Substitutions in an antibody Fv against a Stakelama YbjN domain protein

The target is a YbjN domain-containing protein from Stakelama, and the sequence used may cover just one domain of it. The site is a patch of strands with their adjoining loops, mixing polar, charged and aromatic side chains.

Target sequence: MAKPSSSWARVAGRNITADPIVIANIVRGEGYKVQAGKQQDGAPFLQSDMQGLPFTIFMNNCIAGKACRTIQFYAGFSVSTPRSLELINRWNQTKRFAKAYIDDQDDPRLEMDLNLADGGIARDNFIADFQLWVRLLAQFRDHIGWNSESDGHSGSDNSD

Starting Fv, heavy (VH) and light (VL) chains: VH: QVQLVQSGAEVKKPGSSVKVSCKTSGGTFSNFVFNWVRQAPGQGPEWMGRVIASDGGTNYAQKFQGRITITADKSTSTAYMELSSLTSEDTAIYYCARIDLGKPPLSIEYWGQGTLVTVSS VL: QSVLTQPPSASGTPGQRVTISCSGSSSDDVVYSFNWYQHLPGTAPKLLMSSLIRRASGVPARFSGSKSGTSASLAISGLRSEDEADYYCASIEFDSDERVFGGGTKLTVL

In silico complex, binder last:
């Protein structure tokens, strides 16, 4: 419930940019455990999970791992039975915001990018997009019929 | 094709300096990050530092801060690592490694053949 | 010194699967991502796996990586004599941006 005075008071520099510490704290505030790490080129990432379903938040378009401009929510699935390209295409036809594909190792992937360049976005907008990601991730698991008992592990960076 | 060719082996006295070169081909030089890693006999690899070719920005391991200089020269497509105040503990094979930020995946690295530096009195 | 711990050796017979582990300290706030390198004596080290991109270009599918708890593993299936080499894991420290390497695992193919 946003009162007019509280939403107005957030204009003065509280926008969310692709800062891993700030984003980690927001995601923790939404009830998620978050660990931070660095990719081999120095770009930061955050690792979390939704009820045992791992996902990663990559910071992208960085200068030497800093001043990043975008982020990507990412999740991967290891499957025992290949999923068809038609199944993946149907996801992309019927869902917005998060794209899906089969990687070069025959495993499904889900990605959702946010542009946070040039002053970022309002905190409430970021939280709404994060919660959208969480919902889409759960829907994608159901869409591909992924099951931890019969398939492999889900993961965001080979954390199967 | 990607190649990283390093300068030849060197024998140095304690207290002196060594400068190892790493010439590369293939790709766009300004997209490269050059890492320097050494490996002493019987030990694992040890990261020394890196330079970003586009702007010359460096990051050095704390252990080497103050006696290492890493540079990149676009005109010769060559990265350099200079280590001063050598002791026998600096005897190792020194490697350069290149990351091409302009190609997916961003973490693909290619390594030079290594340069043996021996420090003895 | 080395923040990442690997067994000093591993072995297997041709055709078998071998696993090489790598562990680093993690905390509630920090996690390692892991790269794997193959080093044949007298040659340049070669990147095998990036934990975020998976296999490097040109690396056979019989090489795979995984993570379990606070450990990472490199698995080699269908073991061949040419896989006999030193294997290193590596990551980047979050606060310092310093690269760290494991001590290495010497793989012997029996």
């Amino acid at each position: 419930m946003a009162k007019p005075s509280s939403s107005w008071a957030r204009v003065a520099g509280r926008n969310i940019t692709a800062d891993p510490i700030v984003i980690a704290n927001i995601v923790r505030g939404e009830g998620y455990k978050v660990q931070a790490g660095k990719q081999q080129d120095g770009a930061p990432f955050l690792q979390s999970d939704m009820q045992g379903l791992p996902f990663t938040i990559f910071m992208n378009n960085c200068i030497a791992g800093k001043a990043c401009r975008t982020i990507q929510f990412y999740a991967g699935f290891s499957v025992s039975t290949p999923r068809s390209l038609e199944l993946i295409n149907r996801w992309n036809q019927t869902k917005r915001f998060a794209k899906a594909y089969i990687d070069d190792q025959d495993d499904p992937r889900l990605e959702m990018d946010l542009n946070l360049a040039d002053g970022g976005i309002a905190r409430d907008n970021f939280i709404a997009d994060f919660q959208l990601w969480v919902r889409l991730l759960a829907q994608f698991r159901d869409h591909i019929g992924w099951n931890s008992e019969s398939d492999g592990h889900s993961g965001s960076d080979n954390s199967d | 094709q990607v190649q990283l060719v390093q300068s030849g082996a060197e024998v140095k006295k304690p207290g002196s300096s060594v400068k190892v070169s790493c010439k590369t081909s293939g790709g766009t030089f300004s997209n490269f990050v050059f890492n320097w890693v050494r490996q002493a006999p019987g030990q694992g690899p040890e990261w020394m530092g890196r330079v970003i070719a586009s702007d010359g920005g460096t990051n050095y391991a704390q252990k080497f801060q103050g006696r290492i200089t890493i540079t990149a020269d676009k005109s010769t497509s060559t990265a350099y690592m200079e280590l001063s105040s050598l002791t026998s503990e600096d005897t190792a094979i020194y490697y350069c490694a290149r990351i091409d930020l302009g190609k997916p995946p961003l973490s693909i690295e290619y390594w030079g053949q290594g340069t043996l530096v021996t420090v003895s009195s | 010194q080395s923040v990442l711990t690997q067994p000093p050796s591993a072995s297997g017979t041709p055709g078998q699967r071998v696993t090489i582990s790598c562990s680093g300290s993690s905390s509630d706030d920090v996690v390692y991502s892991f790269n794997w390198y193959q080093h044949l004596p007298g040659t340049a080290p070669k990147l095998l796996m990036s934990s975020l991109i998976r296999r490097a270009s040109g690396v056979p599918a019989r090489f795979s990586g995984s993570k379990s708890g606070t450990s990472a593993s490199l698995a080699i299936s269908g073991l061949r004599s040419e896989d006999e080499a030193d294997y290193y894991c590596a990551s980047i420290e979050f606060d310092s941006d310093e690269r760290v390497f494991g001590g290495g695992t010497k793989l012997t193919v029996l």

Nothing here is measured: both the structures and the effects on binding are computed predictions. Numbering runs sequentially along each chain rather than following an antibody scheme. Antibody residues are marked heavy or light, and unmarked residues belong to the target.

At the start, light CDR-L1 and CDR-L3 lie along the target segment from Q35 to Q40, and CDR-L2 reaches the loop around Q105. The heavy chain touches Q40, D41 and A64. Each design is compared with the parent, meaning the best design up to that point.

1. Light I92V shortens a CDR-L3 isoleucine that packs against K38 and Q40. The predicted call is that binding goes up, and this becomes the parent. Valine keeps the same partners, while light V31 picks up A36, light R99 settles against Q40 and light L52 leaves F45. A slightly smaller branched side chain probably lets the neighboring loops seat more comfortably.

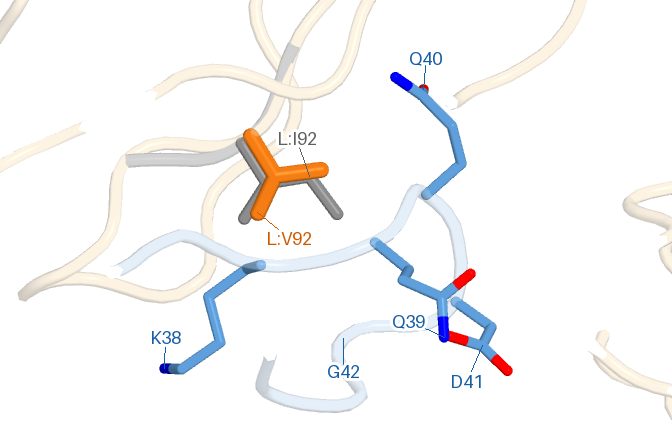
Light I92V beside target K38, Q39, Q40, D41 and G42, with the old side chain gray, the new one orange and target residues blue. In every panel, a dashed line is a polar contact in that particular model; the discussion ignores those that don't recur across predictions.

2. Heavy I52R replaces a CDR-H2 isoleucine resting on A64. Against the parent it is predicted to be about equivalent, so it is not kept. Arginine also rests on A64, presumably through its aliphatic stem, and forms no salt bridge. Heavy V33 and heavy R50 come against D41 without evident benefit.

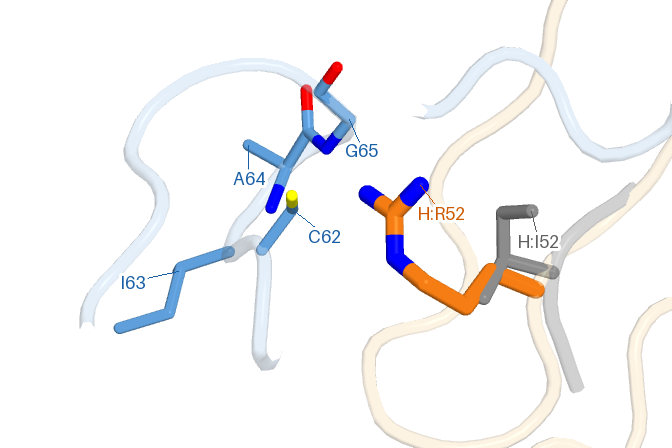
Heavy I52R with target C62, I63, A64 and G65.

3. Heavy I52R + light I53N + light F94Y changes the residue on A64, a CDR-L2 residue on N158, and a CDR-L3 ring that covers A36, G37 and K38 while its backbone hydrogen-bonds to K38. Predicted binding is stronger, and all three enter the parent. Heavy R52 and light Y94 keep the old contacts, light N53 has no steady partner, and light V31 loses its packing on A36. Since heavy I52R alone was neutral, the light substitutions or the combination probably matter, but the contacts do not explain the gain.

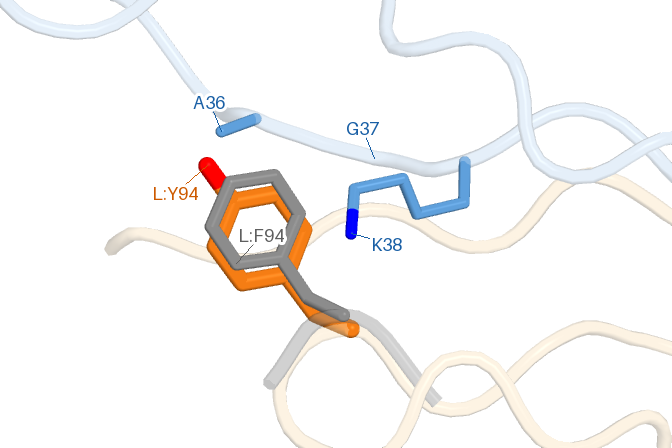
Light F94Y with target A36, G37 and K38.

4. Light V92H puts an imidazole in place of the valine against K38 and Q40. Taken on its own, it appears to strongly disfavor predicted binding, and the valine stays. Histidine keeps K38, reaches Q39 and G42 and hydrogen-bonds to the Q39 backbone, but gives up Q40. A larger polar ring seems to fit this space poorly despite the new bond.

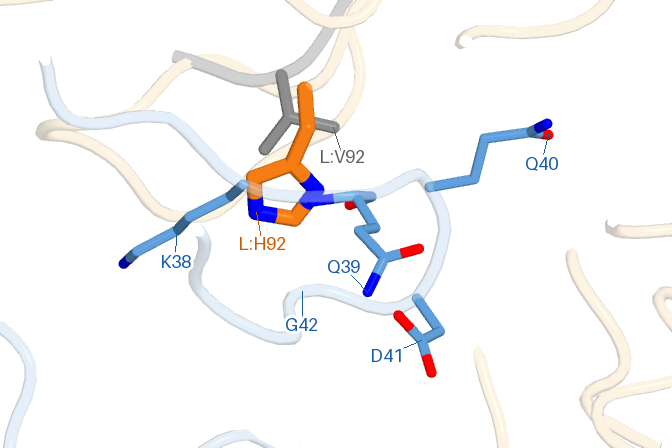
Light V92H with target K38, Q39, Q40, D41 and G42.

5. Light V31L + light R54N + light A90S touches every light CDR. Light V31 packs on Q35, F45 and Q47 and pairs backbones with A36. Light R54 salt-bridges D103 while lying near the like-charged R109, and the light A90 backbone bonds to Q40. The prediction has binding far down, and the set is dropped. Leucine preserves the valine's contacts and serine adds a hydrogen bond to Q40, but asparagine loses steady contact with the target, and light L52 trades Y74 for F45. The missing salt bridge is a plausible cause, though it is not isolated.

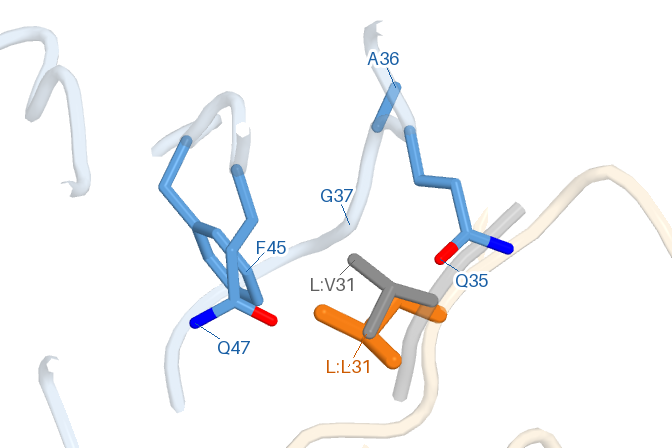
Light V31L with target Q35, A36, G37, F45 and Q47.

6. Light V92G removes the side chain lying against K38 and Q40. It compares far worse with the parent in predicted binding and is discarded. The model cannot place this design with confidence, so there are no contacts to interpret. Glycine would be expected to leave a cavity and loosen the loop; with isoleucine and histidine also behind valine, the size requirement looks narrow.

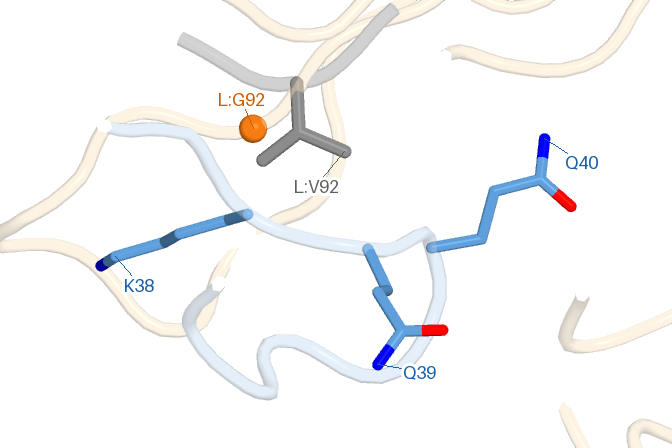
Light V92G with target K38, Q39 and Q40.

7. Heavy K103N changes a CDR-H3 lysine with no steady target contact. Binding is predicted to be stronger afterward, and this is the new parent. Asparagine has no steady partner either, so contacts offer no explanation. An effect on loop shape or overall charge is possible.

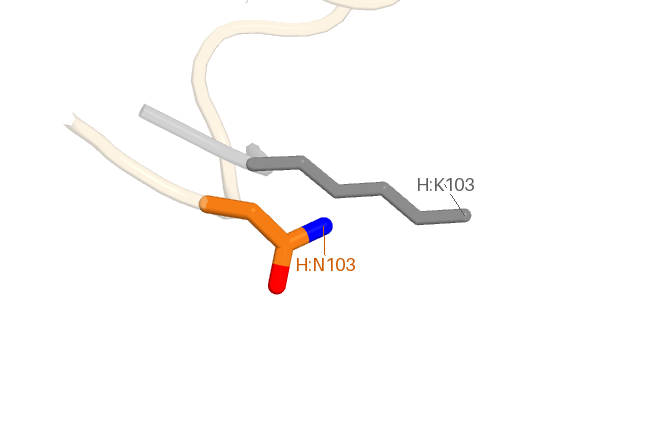
Heavy K103N, with no target residue close enough to be drawn.

8. Heavy V33P replaces a CDR-H1 valine that only grazes D41. By itself it appears unfavorable for modelled binding, and it is not kept. Proline makes no steady contact, and the changes fall in CDR-H3: heavy I99 loses Q40 and D41, heavy P105 loses Y74, and heavy L101 gains Q39. The valine may help position that loop in a way proline cannot.

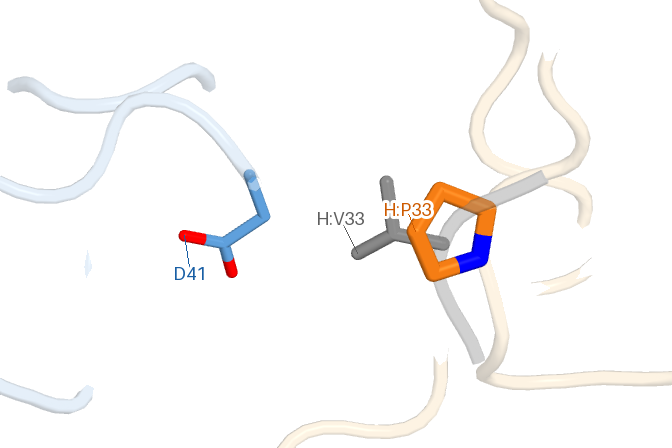
Heavy V33P with target D41.

9. Heavy R52Y + heavy P105R + light Y94A alters the arginine on A64, a CDR-H3 proline on F58 and Y74, and the ring over A36 to K38. The computed call is down, so the parent stands. Heavy Y52 keeps A64 and bonds to the D41 backbone. Heavy R105 keeps Y74, loses F58, hydrogen-bonds to Q72 and salt-bridges E111. Light A94 retains only its backbone bond to K38. The new polar interactions may not repay the lost packing, but the blame cannot be assigned from this design.

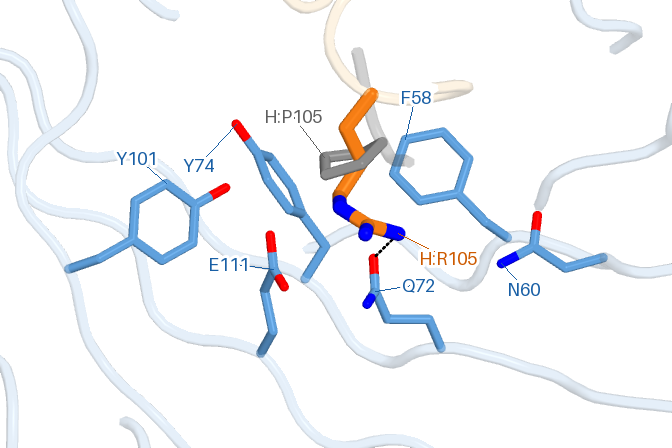
Heavy P105R with target F58, N60, Q72, Y74, Y101 and E111.

10. Light A90S, now alone, adds a hydroxyl to the CDR-L3 alanine whose backbone bonds to Q40. Relative to the parent the prediction is worse, and alanine stays. Serine gains a side-chain hydrogen bond to Q40, but light S33 loses its own. The hydroxyl seems to compete for a glutamine that is already well served, and it may account for part of the loss in design 5.

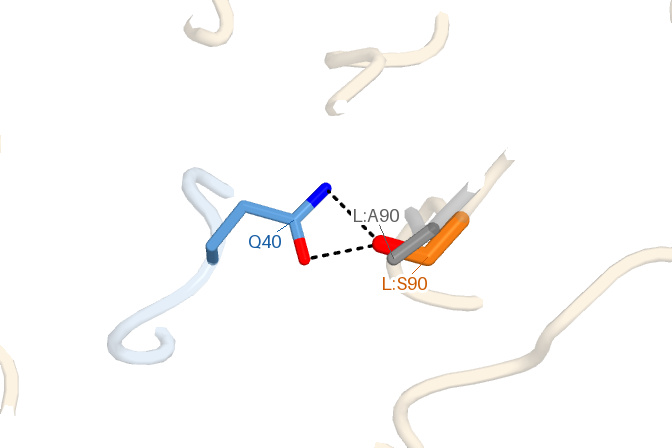
Light A90S with target Q40.

11. Heavy R52Y, also alone, replaces the arginine on A64. Predicted binding is weaker, and arginine is retained. Tyrosine keeps A64 and adds a hydrogen bond to the D41 backbone, so the contacts do not explain the decline. Perhaps a rigid ring suits this spot less than the aliphatic portions of isoleucine or arginine.

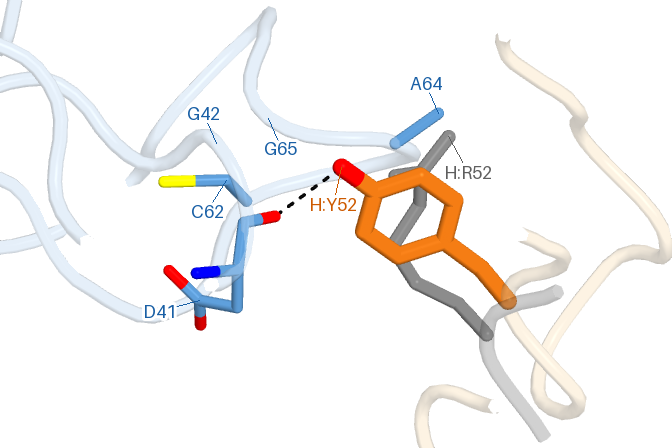
Heavy R52Y with target D41, G42, C62, A64 and G65.

12. Heavy R52E + light N35W + light Y94W reverses the charge beside A64 and enlarges both a CDR-L1 asparagine on Q40 and the ring over A36 to K38. Together they appear to strongly disfavor predicted binding, and none is kept. Glutamate packs on A64 and bonds to its backbone, light W35 stays on Q40, and light W94 extends to P20 and P44. The pose shifts: heavy R50 and heavy L106 gain contacts along Q39 to D41, but heavy P105 leaves F58, and light D28 and light D29 lose their backbone bonds to Q35 and A36. The added bulk may be levering CDR-L1 off the strand, though no single substitution is isolated.

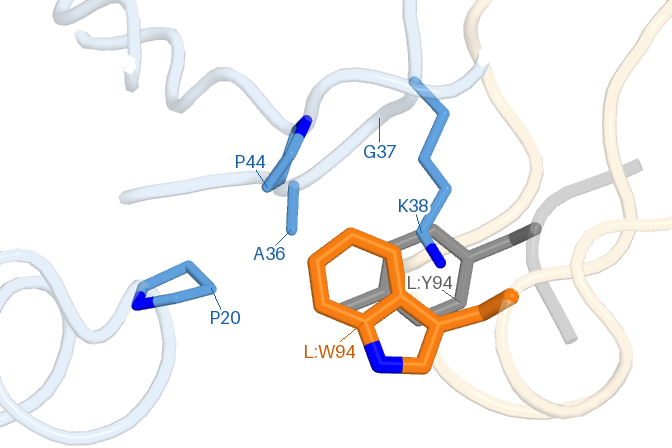
Light Y94W with target P20, A36, G37, K38 and P44.

13. Light R55Y replaces a CDR-L2 arginine that packs on Q105 and bonds to it through the backbone. The model calls binding sharply down, and the parent stands. Tyrosine keeps the packing but not the bond. The salt bridge from light R54 to D103 also goes, as do heavy P105 on F58 and light L52 on Y74. Light L52 gains F45 and light K67 bonds to Q47, but the ring probably unsettles this whole side of the interface.

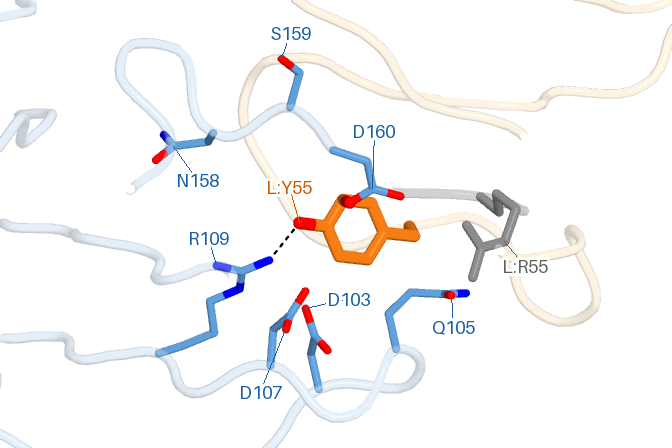
Light R55Y with target D103, Q105, D107, R109, N158, S159 and D160.

14. Light Y94H puts a smaller ring where tyrosine covers A36, G37 and K38. It comes out worse than the parent in predicted binding and is dropped. Histidine keeps A36 and the backbone bond to K38 but no longer packs on G37 or K38. Glycine leaves the strand surface exposed, and a six-membered ring probably covers it better.

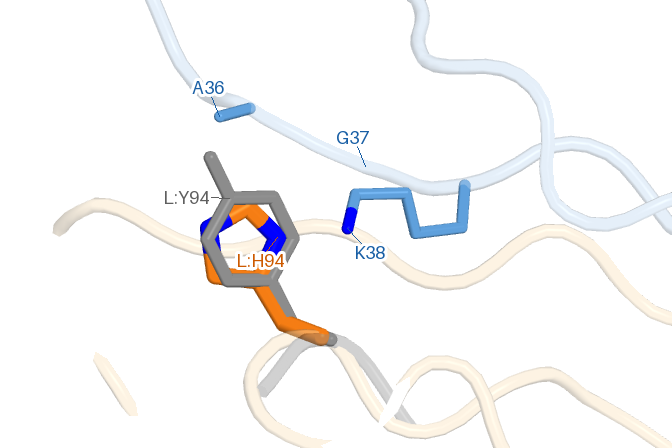
Light Y94H with target A36, G37 and K38.

15. Heavy R52Y + light V31Y + light N53Y replaces the arginine on A64, the valine that packs on Q35 and F45 and pairs with A36, and an asparagine brushing S156. Binding is expected to be weaker, so the parent is unchanged. Heavy Y52 again bonds to the D41 backbone. Light Y31 adds Q47 and D157, hydrogen-bonding to the latter, while light Y53 only skims S156 and N158. Light S33 loses its bonds to Q40. Heavy R52Y is unfavorable alone, so the light tyrosines cannot be judged separately.

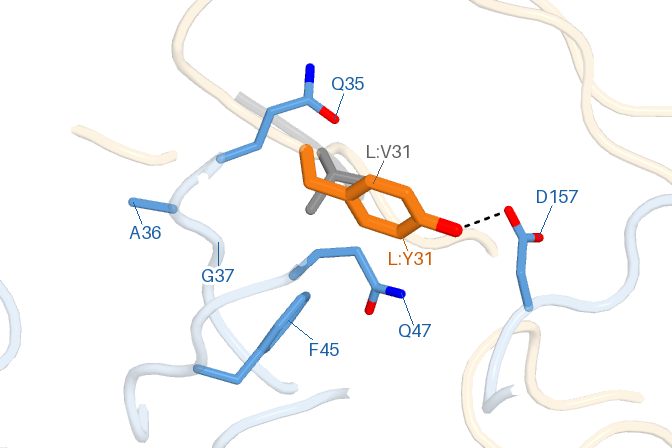
Light V31Y with target Q35, A36, G37, F45, Q47 and D157.

16. Light R55L puts leucine in place of the arginine that packs on and bonds to Q105. On its own it appears to disfavor modelled binding, though less than tyrosine does, and it is not kept. Again the packing survives and the backbone bond is lost. Arginine may hold the loop in the right geometry, and its charge may suit the nearby aspartates.

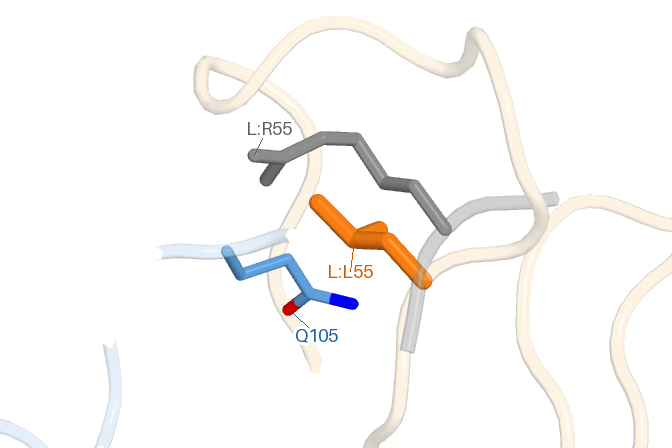
Light R55L with target Q105.

The best overall is design 7, which carries heavy I52R + heavy K103N + light I53N + light I92V + light F94Y. It is predicted to bind far better than the start, with a confidently modelled interface.

Final Fv: VH: QVQLVQSGAEVKKPGSSVKVSCKTSGGTFSNFVFNWVRQAPGQGPEWMGRVRASDGGTNYAQKFQGRITITADKSTSTAYMELSSLTSEDTAIYYCARIDLGNPPLSIEYWGQGTLVTVSS VL: QSVLTQPPSASGTPGQRVTISCSGSSSDDVVYSFNWYQHLPGTAPKLLMSSLNRRASGVPARFSGSKSGTSASLAISGLRSEDEADYYCASVEYDSDERVFGGGTKLTVL

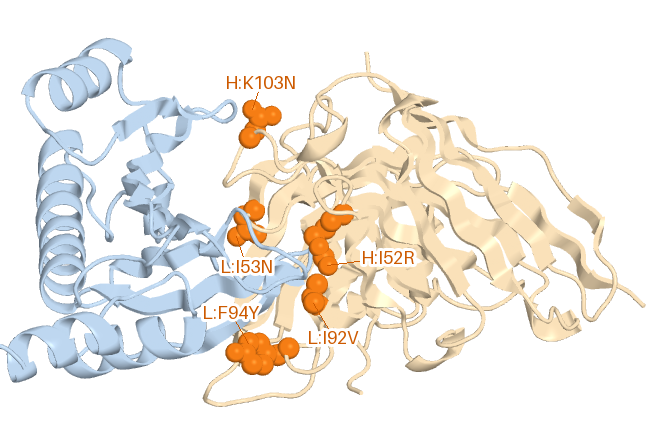
The final complex, with the target pale blue, the antibody pale orange and side chains that differ from the start as orange spheres.

The predictions favor a binder that fits closely along target Q35 to D41. Light D28, light D29 and light V31 make backbone bonds to Q35 and A36, and light D97 pairs with K38. Light 92 does best with a small branched hydrophobe, valine, against K38 and Q40, and light 94 with a tyrosine-sized ring over A36 to K38. Q40 takes hydrogen bonds from light S33 and light R99, with alanine preferred at light 90.

Around that core, the favored design has arginines at light 54 and light 55 for D103 and Q105, heavy P105 on F58 and Y74, arginine at heavy 52 on A64, and asparagine rather than lysine at heavy 103. The predictions argue against glycine or histidine at light 92, histidine at light 94, tyrosine or leucine at light 55, tyrosine at heavy 52 and proline at heavy 33. They also caution against chasing extra hydrogen bonds, which here repeatedly accompany weaker predicted binding, often with the loss of an existing contact.